Client: The target is the bromodomain of human histone acetyltransferase KAT2A: KDPDQLYTTLKNLLAQIKSHPSAWPFMEPVKKSEAPDYYEVIRFPIDLKTMTERLRSRYYVTRKLFVADLQRVIANCREYNPPDSEYCRCASALEKFFYFKLKEG

The starting minibinder is: SARYAEYSQGYRNGEVEISPRARRHLRRVLRRARTPEQMEKAAEDLRFMVELYSSDPRLSRETRELLEAMAEVGRREPPSLEGLRAILRALQ

Backbone model:
Amino acid sequence: KDPDQLYTTLKNLLAQIKSHPSAWPFMEPVKKSEAPDYYEVIRFPIDLKTMTERLRSRYYVTRKLFVADLQRVIANCREYNPPDSEYCRCASALEKFFYFKLKEG
Amino acid sequence: SARYAEYSQGYRNGEVEISPRARRHLRRVLRRARTPEQMEKAAEDLRFMVELYSSDPRLSRETRELLEAMAEVGRREPPSLEGLRAILRALQ
Repeated sequence: KDPDQLYTTLKNLLAQIKSHPSAWPFMEPVKKSEAPDYYEVIRFPIDLKTMTERLRSRYYVTRKLFVADLQRVIANCREYNPPDSEYCRCASALEKFFYFKLKEG
Repeated sequence: SARYAEYSQGYRNGEVEISPRARRHLRRVLRRARTPEQMEKAAEDLRFMVELYSSDPRLSRETRELLEAMAEVGRREPPSLEGLRAILRALQ
């Protein structure tokens, strides 16, 4: 039952993250047409749609794996984009939100 | 390249504009806003966009005016469909 409880917890958390107003840049994989060199710079791409697919396939067997992917969404954004870009501002707002939700436990 | 996208993707004549990608997102959310829940989501996204830009001294006059309209519409309780549609027209 622990795996089903973890699944439900992560499903609810991911849904909240995806509904946050700052989530829109991270909802789908980065399109090469919008960022032609993205996949040359970012070795381990990740986005909220891919995380939804991973959740559904039971890839997140621990909370740690889920948090690592979320952290990588933020880290990739900061690596690729200027720090005062709209994308990095969205990343910072989303990061504050999900750490707040993680503390709620 | 896209690494300079923040300063050039919403940047014209030394001034900041709301990026085409952000405009596209807002248009999508505003266009589908019909139910109270959808209208509140749209209002929330407008308020967030205002927060992203409101303190930037590089804003063009046009962008500043648009953000002011977005703030006014986004503050309304409950959200006004007429107001949301006016912002959608301004984003076309």

Consultant: All the structures and binding outcomes here are computed predictions, and none has been measured.

Client: Is the binder change S8R beneficial, detrimental or neutral?

Consultant: Neutral, by prediction. S8, in helix 1, has no lasting contact, and arginine only grazes target Y87. Binder R3 gains a salt bridge to target D37 while binder R21 loses its bridge to target E34, which may even out. The parent sequence stays.

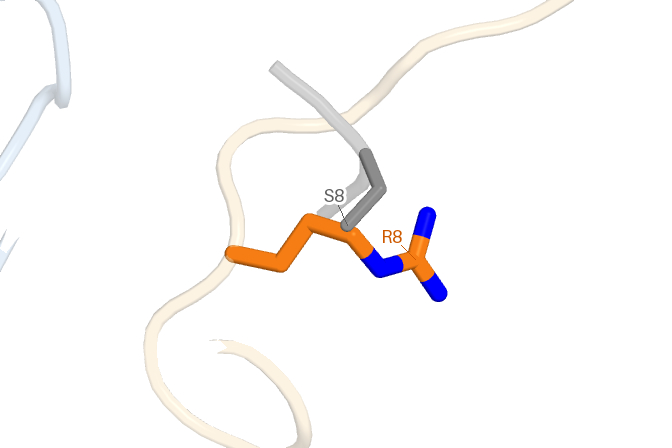
S8R, with the old binder overlaid on the new pose, the old side chain gray and the new orange; target residues, blue in close-ups, are too distant to appear. Dashes in these pictures mark polar contacts in a single prediction; only those that persist from model to model count as bonds in the text.

Client: Is the A5R+D56F variant predicted to be the better binder?

Consultant: Yes, predicted far better, and it becomes the parent sequence. Position 5, in helix 1, has no stable contact either way. Loop residue D56 has none either, but F56 rests against target E86 and R89. The ring plausibly covers their carbon stems while removing a negative charge near E86, though this variant cannot separate the two changes.

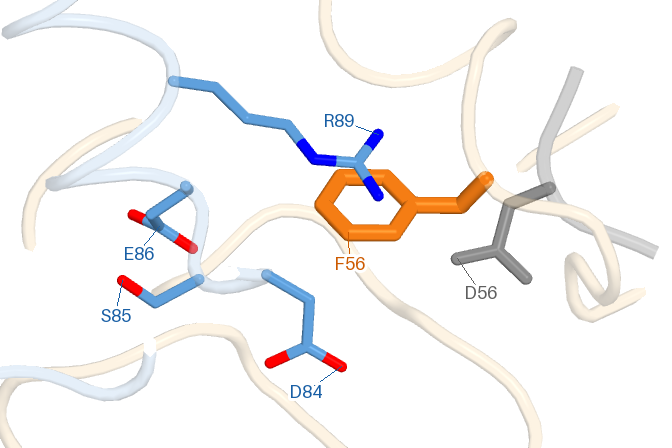
D56F with target D84, S85, E86 and R89.

Client: How does D45Q alter the way the binder recognises the target?

Consulant: Predicted recognition improves, and Q45 is carried forward. In helix 3, D45 lies against target P21. Glutamine keeps that contact and adds a hydrogen bond to the proline's backbone. Its amide can donate to a carbonyl oxygen, as a charged aspartate cannot, which likely explains the gain.

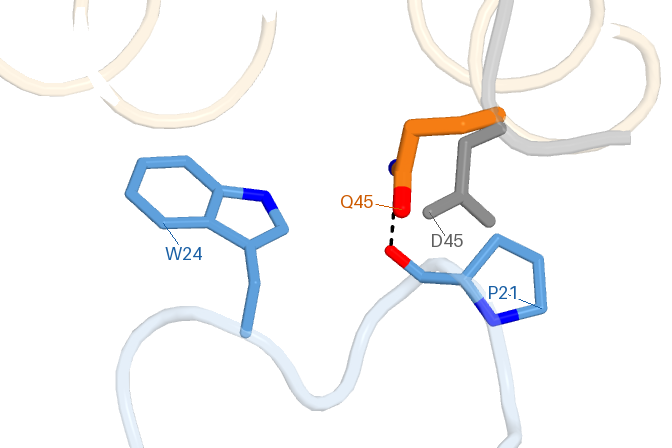
D45Q with target P21 and W24.

Client: Is binding stronger or weaker with A2R+S55G?

Consultant: Neither; it is modelled as about equal, so neither change is kept. A2, in helix 1, brushes target D37 and Y80, whereas arginine finds no regular partner. In helix 3, glycine gives up the hydrogen bond from S55 to target R89. New bonds from binder Y4 to the target backbone at Y80 and N81 may compensate.

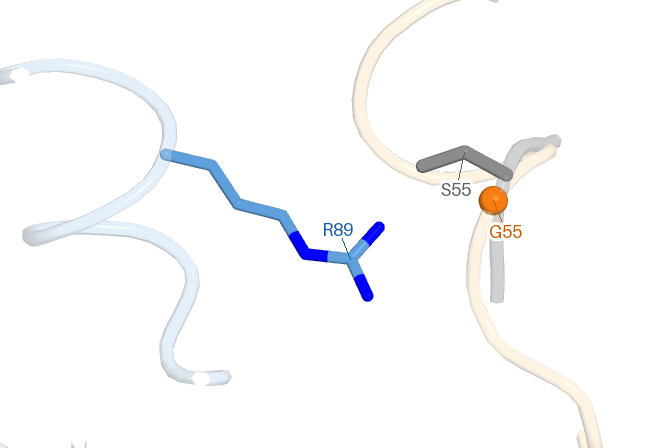
S55G with target R89.

Client: What's the binding verdict on R3I?

Consultant: Indifferent: no real difference is predicted, and R3 stays. This helix 1 arginine lies against target Y80 and N81, contacts that isoleucine loses. Its neighbours appear to take over, with binder Y4 reaching target D37 and binder R5 reaching target Y38 and N81.

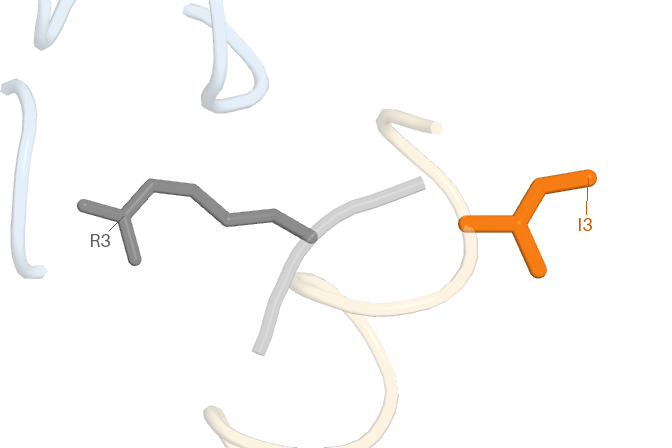
R3I, with the old binder overlaid on the new pose and no target residue near enough to draw.

Client: Which label fits S55G alone: beneficial, detrimental or neutral?

Consultant: Neutral in the predictions, so the parent sequence keeps S55. Serine hydrogen-bonds to target R89, and here glycine does so through its backbone. That suggests the hydroxyl is dispensable.

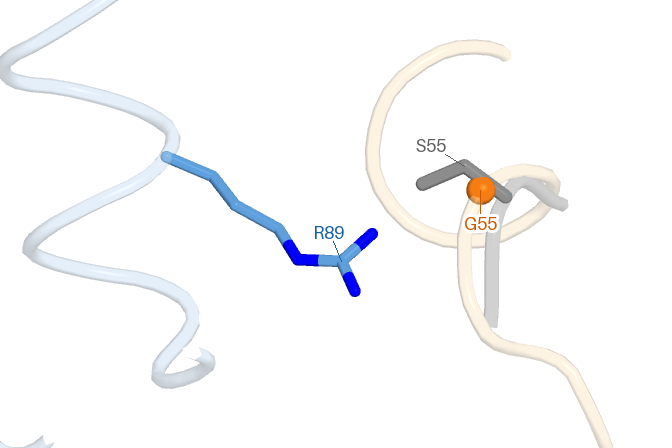
S55G beside target R89.

Client: Is the H25R variant expected to bind better?

Consultant: No, it is predicted to bind worse and is dropped. At this helix 2 position, both histidine and arginine lie against target W24, while binder F48 loses touch with target A93 in the variant. A flexible, charged chain may suit the tryptophan's flat face less well than a ring does.

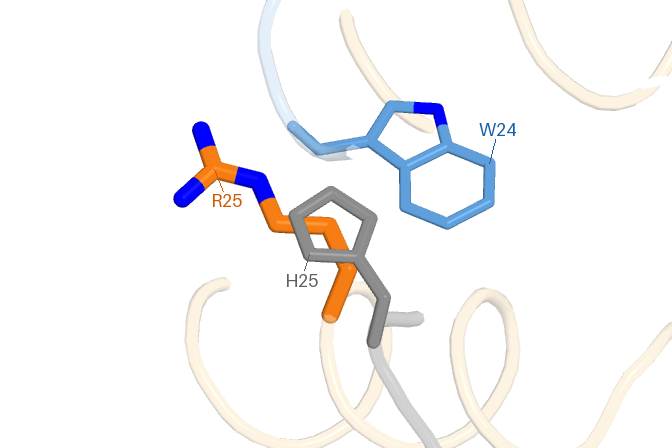
H25R with target W24.

Client: What does F48S do to recognition?

Consultant: Predicted recognition is essentially unchanged, and F48 stays. From helix 3, phenylalanine spans target P21, S22, C90 and A93, while serine reaches only P21. The binder also shifts, bringing its A2 and R3 into contact with target D37. That may offset the lost packing, so the ring could still be useful in the original pose.

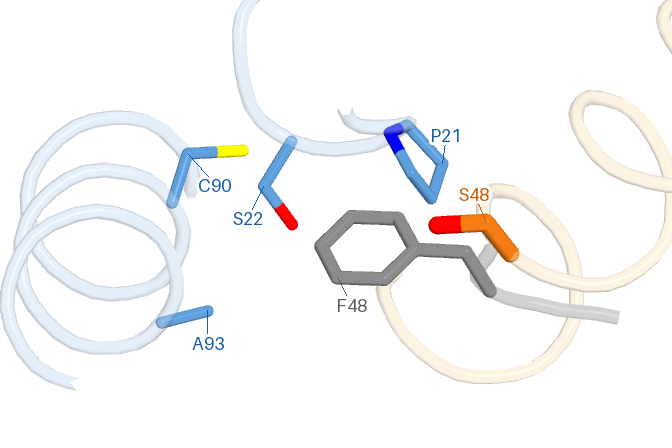
F48S with target P21, S22, C90 and A93.

Client: Pick a word for binding with Y7F+R21K: stronger or weaker?

Consultant: Neither; it is computed to be about equal, and the parent sequence stands. In helix 1, Y7 hydrogen-bonds to target E34 and, through its backbone, to Y87. F7 loses those bonds but lies against target E34 and P36. In helix 2, lysine keeps the arginine's packing with target W24 and Y87 and adds a salt bridge to E34, perhaps balancing the loss.

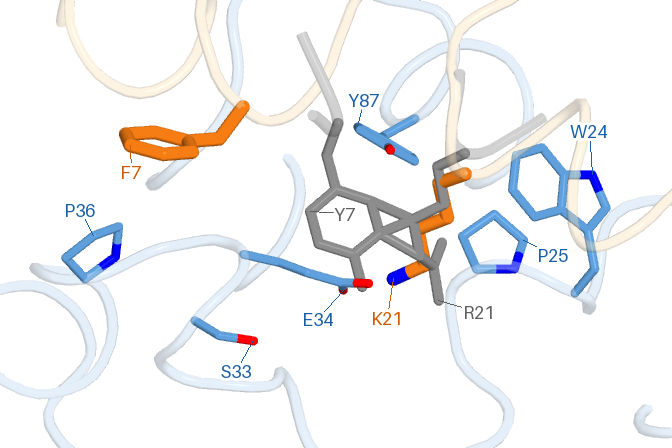
Y7F+R21K with target W24, P25, S33, E34, P36 and Y87.

Client: What's the verdict on Q9R?

Consultant: Indifferent: predicted binding hardly moves, so Q9 remains. This loop glutamine skims target D84, S85 and E86. Arginine could in principle pair with those acids, but it settles on no partner here.

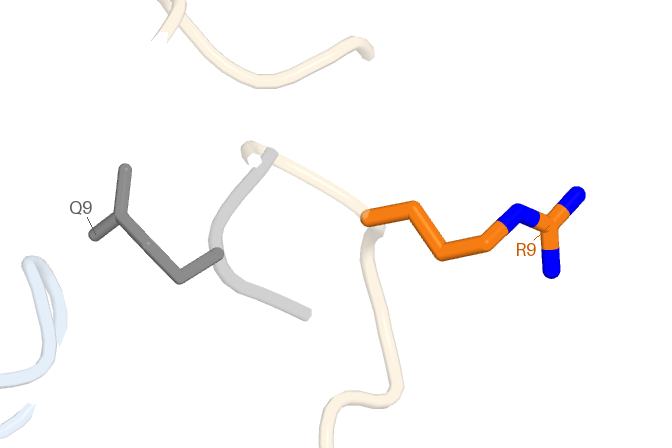
Q9R, with the old binder overlaid on the new pose and no target residue within drawing range.

Client: Would you call Q9L+Q45E beneficial, detrimental or neutral?

Consultant: Strongly detrimental, by prediction, and both changes are discarded. In the parent sequence, Q9 skims target D84 to E86 and Q45 bonds to the backbone of target P21. The variant cannot be placed reliably, so its contacts are unknown. Charged glutamate cannot donate that bond, but earlier designs docked with aspartate there, so neither change can take the blame alone.

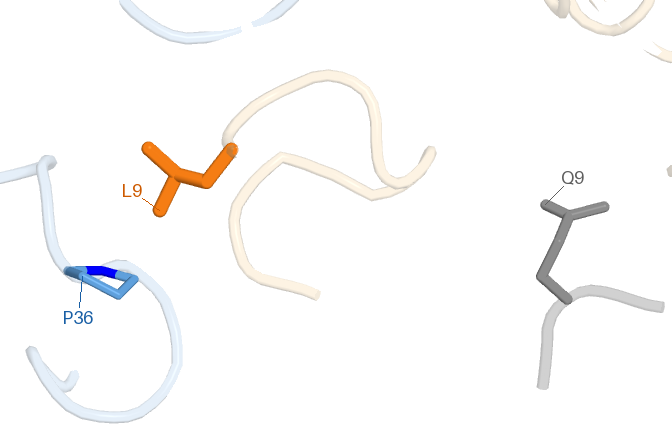
Q9L with target P36, the old binder overlaid on the new pose.

Client: Does S19Y make a better binder?

Consultant: No, it is predicted to be far worse, and serine stays. Binder S19, in a loop, hydrogen-bonds to target E86. Tyrosine bonds to that residue's backbone instead and presses against target E86 and Y87. These contacts don't explain so large a drop, though the ring may be too bulky for a site suited to a small polar group.

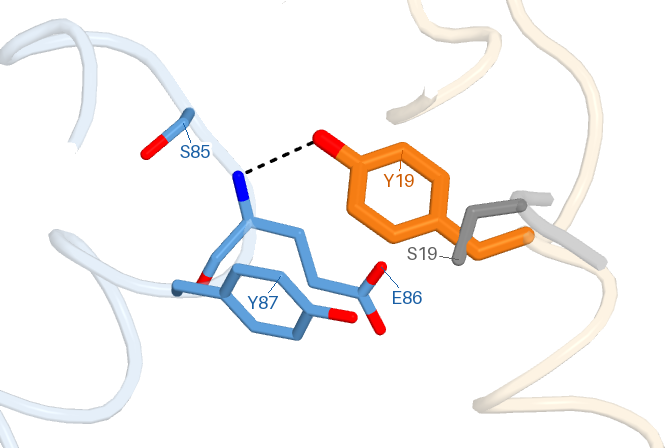
Binder S19Y with target S85, E86 and Y87.

Client: How does Y4M+Y7L affect recognition?

Consultant: Modelled recognition is about the same, and neither change is adopted. Both helix 1 tyrosines touch target E34, and Y7 also bonds to target Y87, whereas neither replacement holds a contact. The binder repositions, and its R5 forms a salt bridge with target D37. This helix seems to have several comparable ways to meet the target.

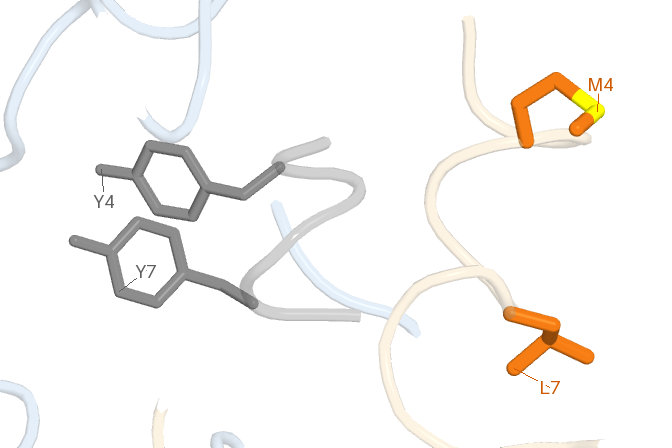
Y4M+Y7L, with the old binder overlaid on the new pose and no target residue close enough to show.

Client: Stronger or weaker for Q9R+S19N?

Consultant: Neither; expected binding is about equal, so the parent sequence is retained. Where Q9 only skimmed the surface, R9 now forms salt bridges with target D84 and E86 and touches S85. N19 keeps serine's hydrogen bond to target E86 and adds another to Y87. Exposed polar groups must shed water to pair up, which may be why the extra contacts bring no clear gain.

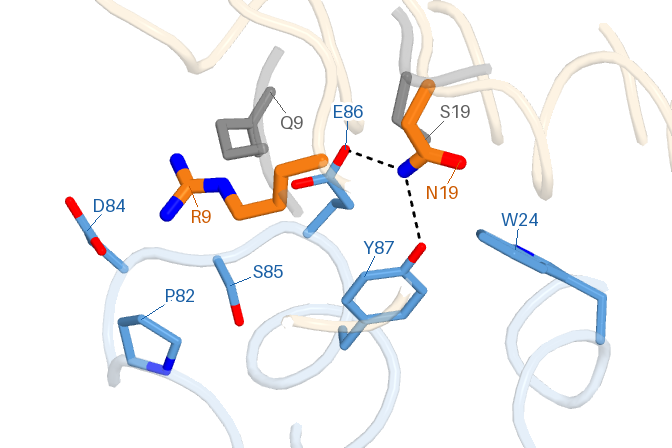
Q9R+S19N with target W24, P82, D84, S85, E86 and Y87.

Client: What's the binding verdict on H25F?

Consultant: Favorable: binding is predicted to be stronger, and F25 joins the parent sequence. Like histidine, phenylalanine lies against target W24. It outperforms histidine, which outperforms arginine, suggesting that the tryptophan prefers a nonpolar ring. Elsewhere, binder S19 gains a hydrogen bond to target Y87, and binder R21 bonds to the backbone of target E28.

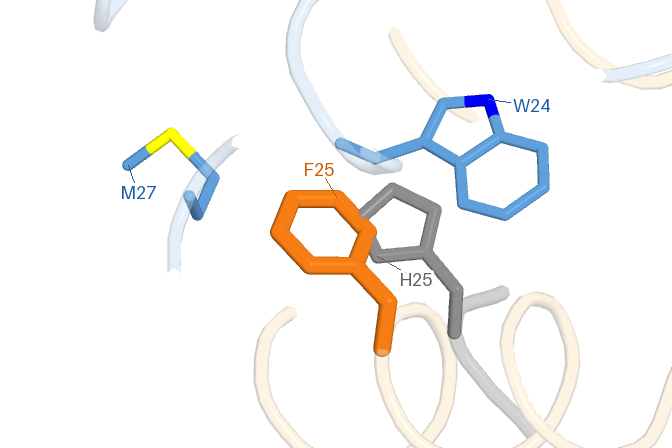
H25F with target W24 and M27.

Client: Choose a label for K41R: beneficial, detrimental or neutral.

Consultant: Neutral, as modelled, so K41 stays. From helix 3, both side chains hydrogen-bond to the backbone of the target's S19, although arginine lacks lysine's packing there. Either donor appears adequate.

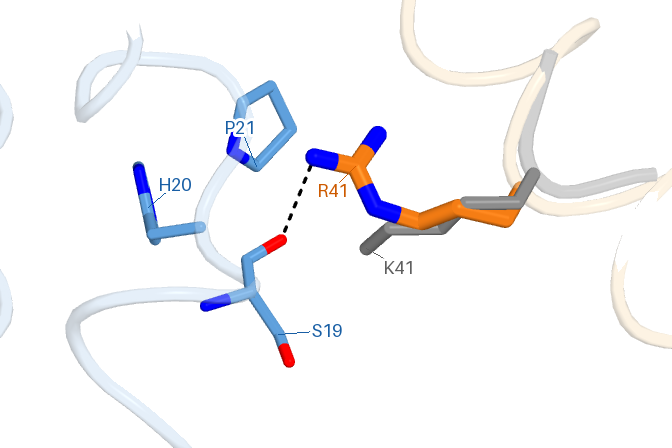
K41R with target S19, H20 and P21.

Client: Is the F56N variant predicted to be the better binder?

Consultant: No, predicted worse, so F56 is kept. Asparagine loses the ring's packing against target E86 and R89. Binder S19 also loses its bond to E86, and binder R21 its contact with target W24. This isolated change supports the idea that F56 contributed to the gain from A5R+D56F.

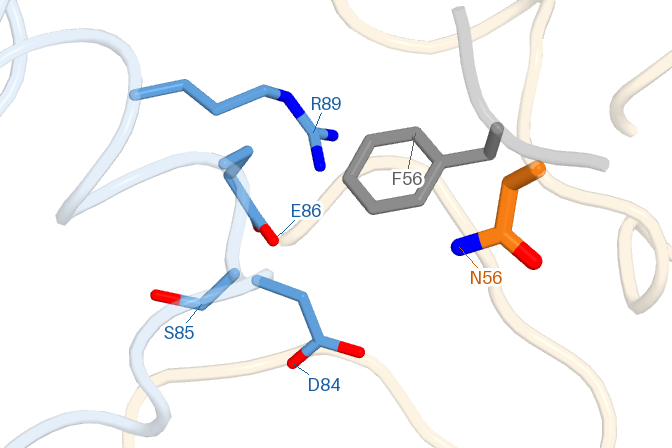
F56N with target D84, S85, E86 and R89.

Client: Which design is best overall?

Consultant: The one carrying A5R+H25F+D45Q+D56F, predicted to bind far better than the start, with a confidently modelled interface: SARYREYSQGYRNGEVEISPRARRFLRRVLRRARTPEQMEKAAEQLRFMVELYSSFPRLSRETRELLEAMAEVGRREPPSLEGLRAILRALQ

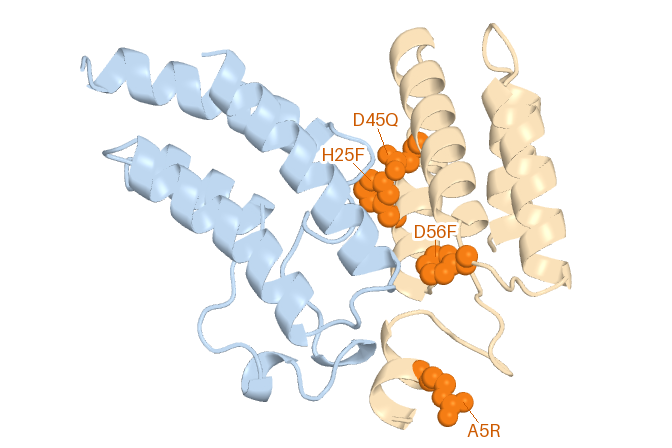
The whole final complex, with the target pale blue, the binder pale orange and side chains that differ from the start as orange spheres.

Client: So what does this target want from a binder?

Consultant: The predictions favor nonpolar rings at binder position 25, against target W24, and at 56, across target E86 and R89. They also favor a neutral hydrogen-bond donor at 45 for the backbone of target P21, and a small polar residue at 19, serine or perhaps asparagine, beside target E86 and Y87.

Around these, the final model has binder A22, M49 and L52 against target W24, and binder Y53 bonded to target E86. Binder R21 and R24 form salt bridges with target E34, and binder R28 with target E28, though none of these supporting positions is varied alone. The changes tried in helix 1 and at binder 41, 48 and 55 are tolerated, sometimes with a shifted pose.

The predictions argue against arginine at binder 25, tyrosine at 19, a small polar side chain at 56, aspartate at 45 and the combination Q9L+Q45E.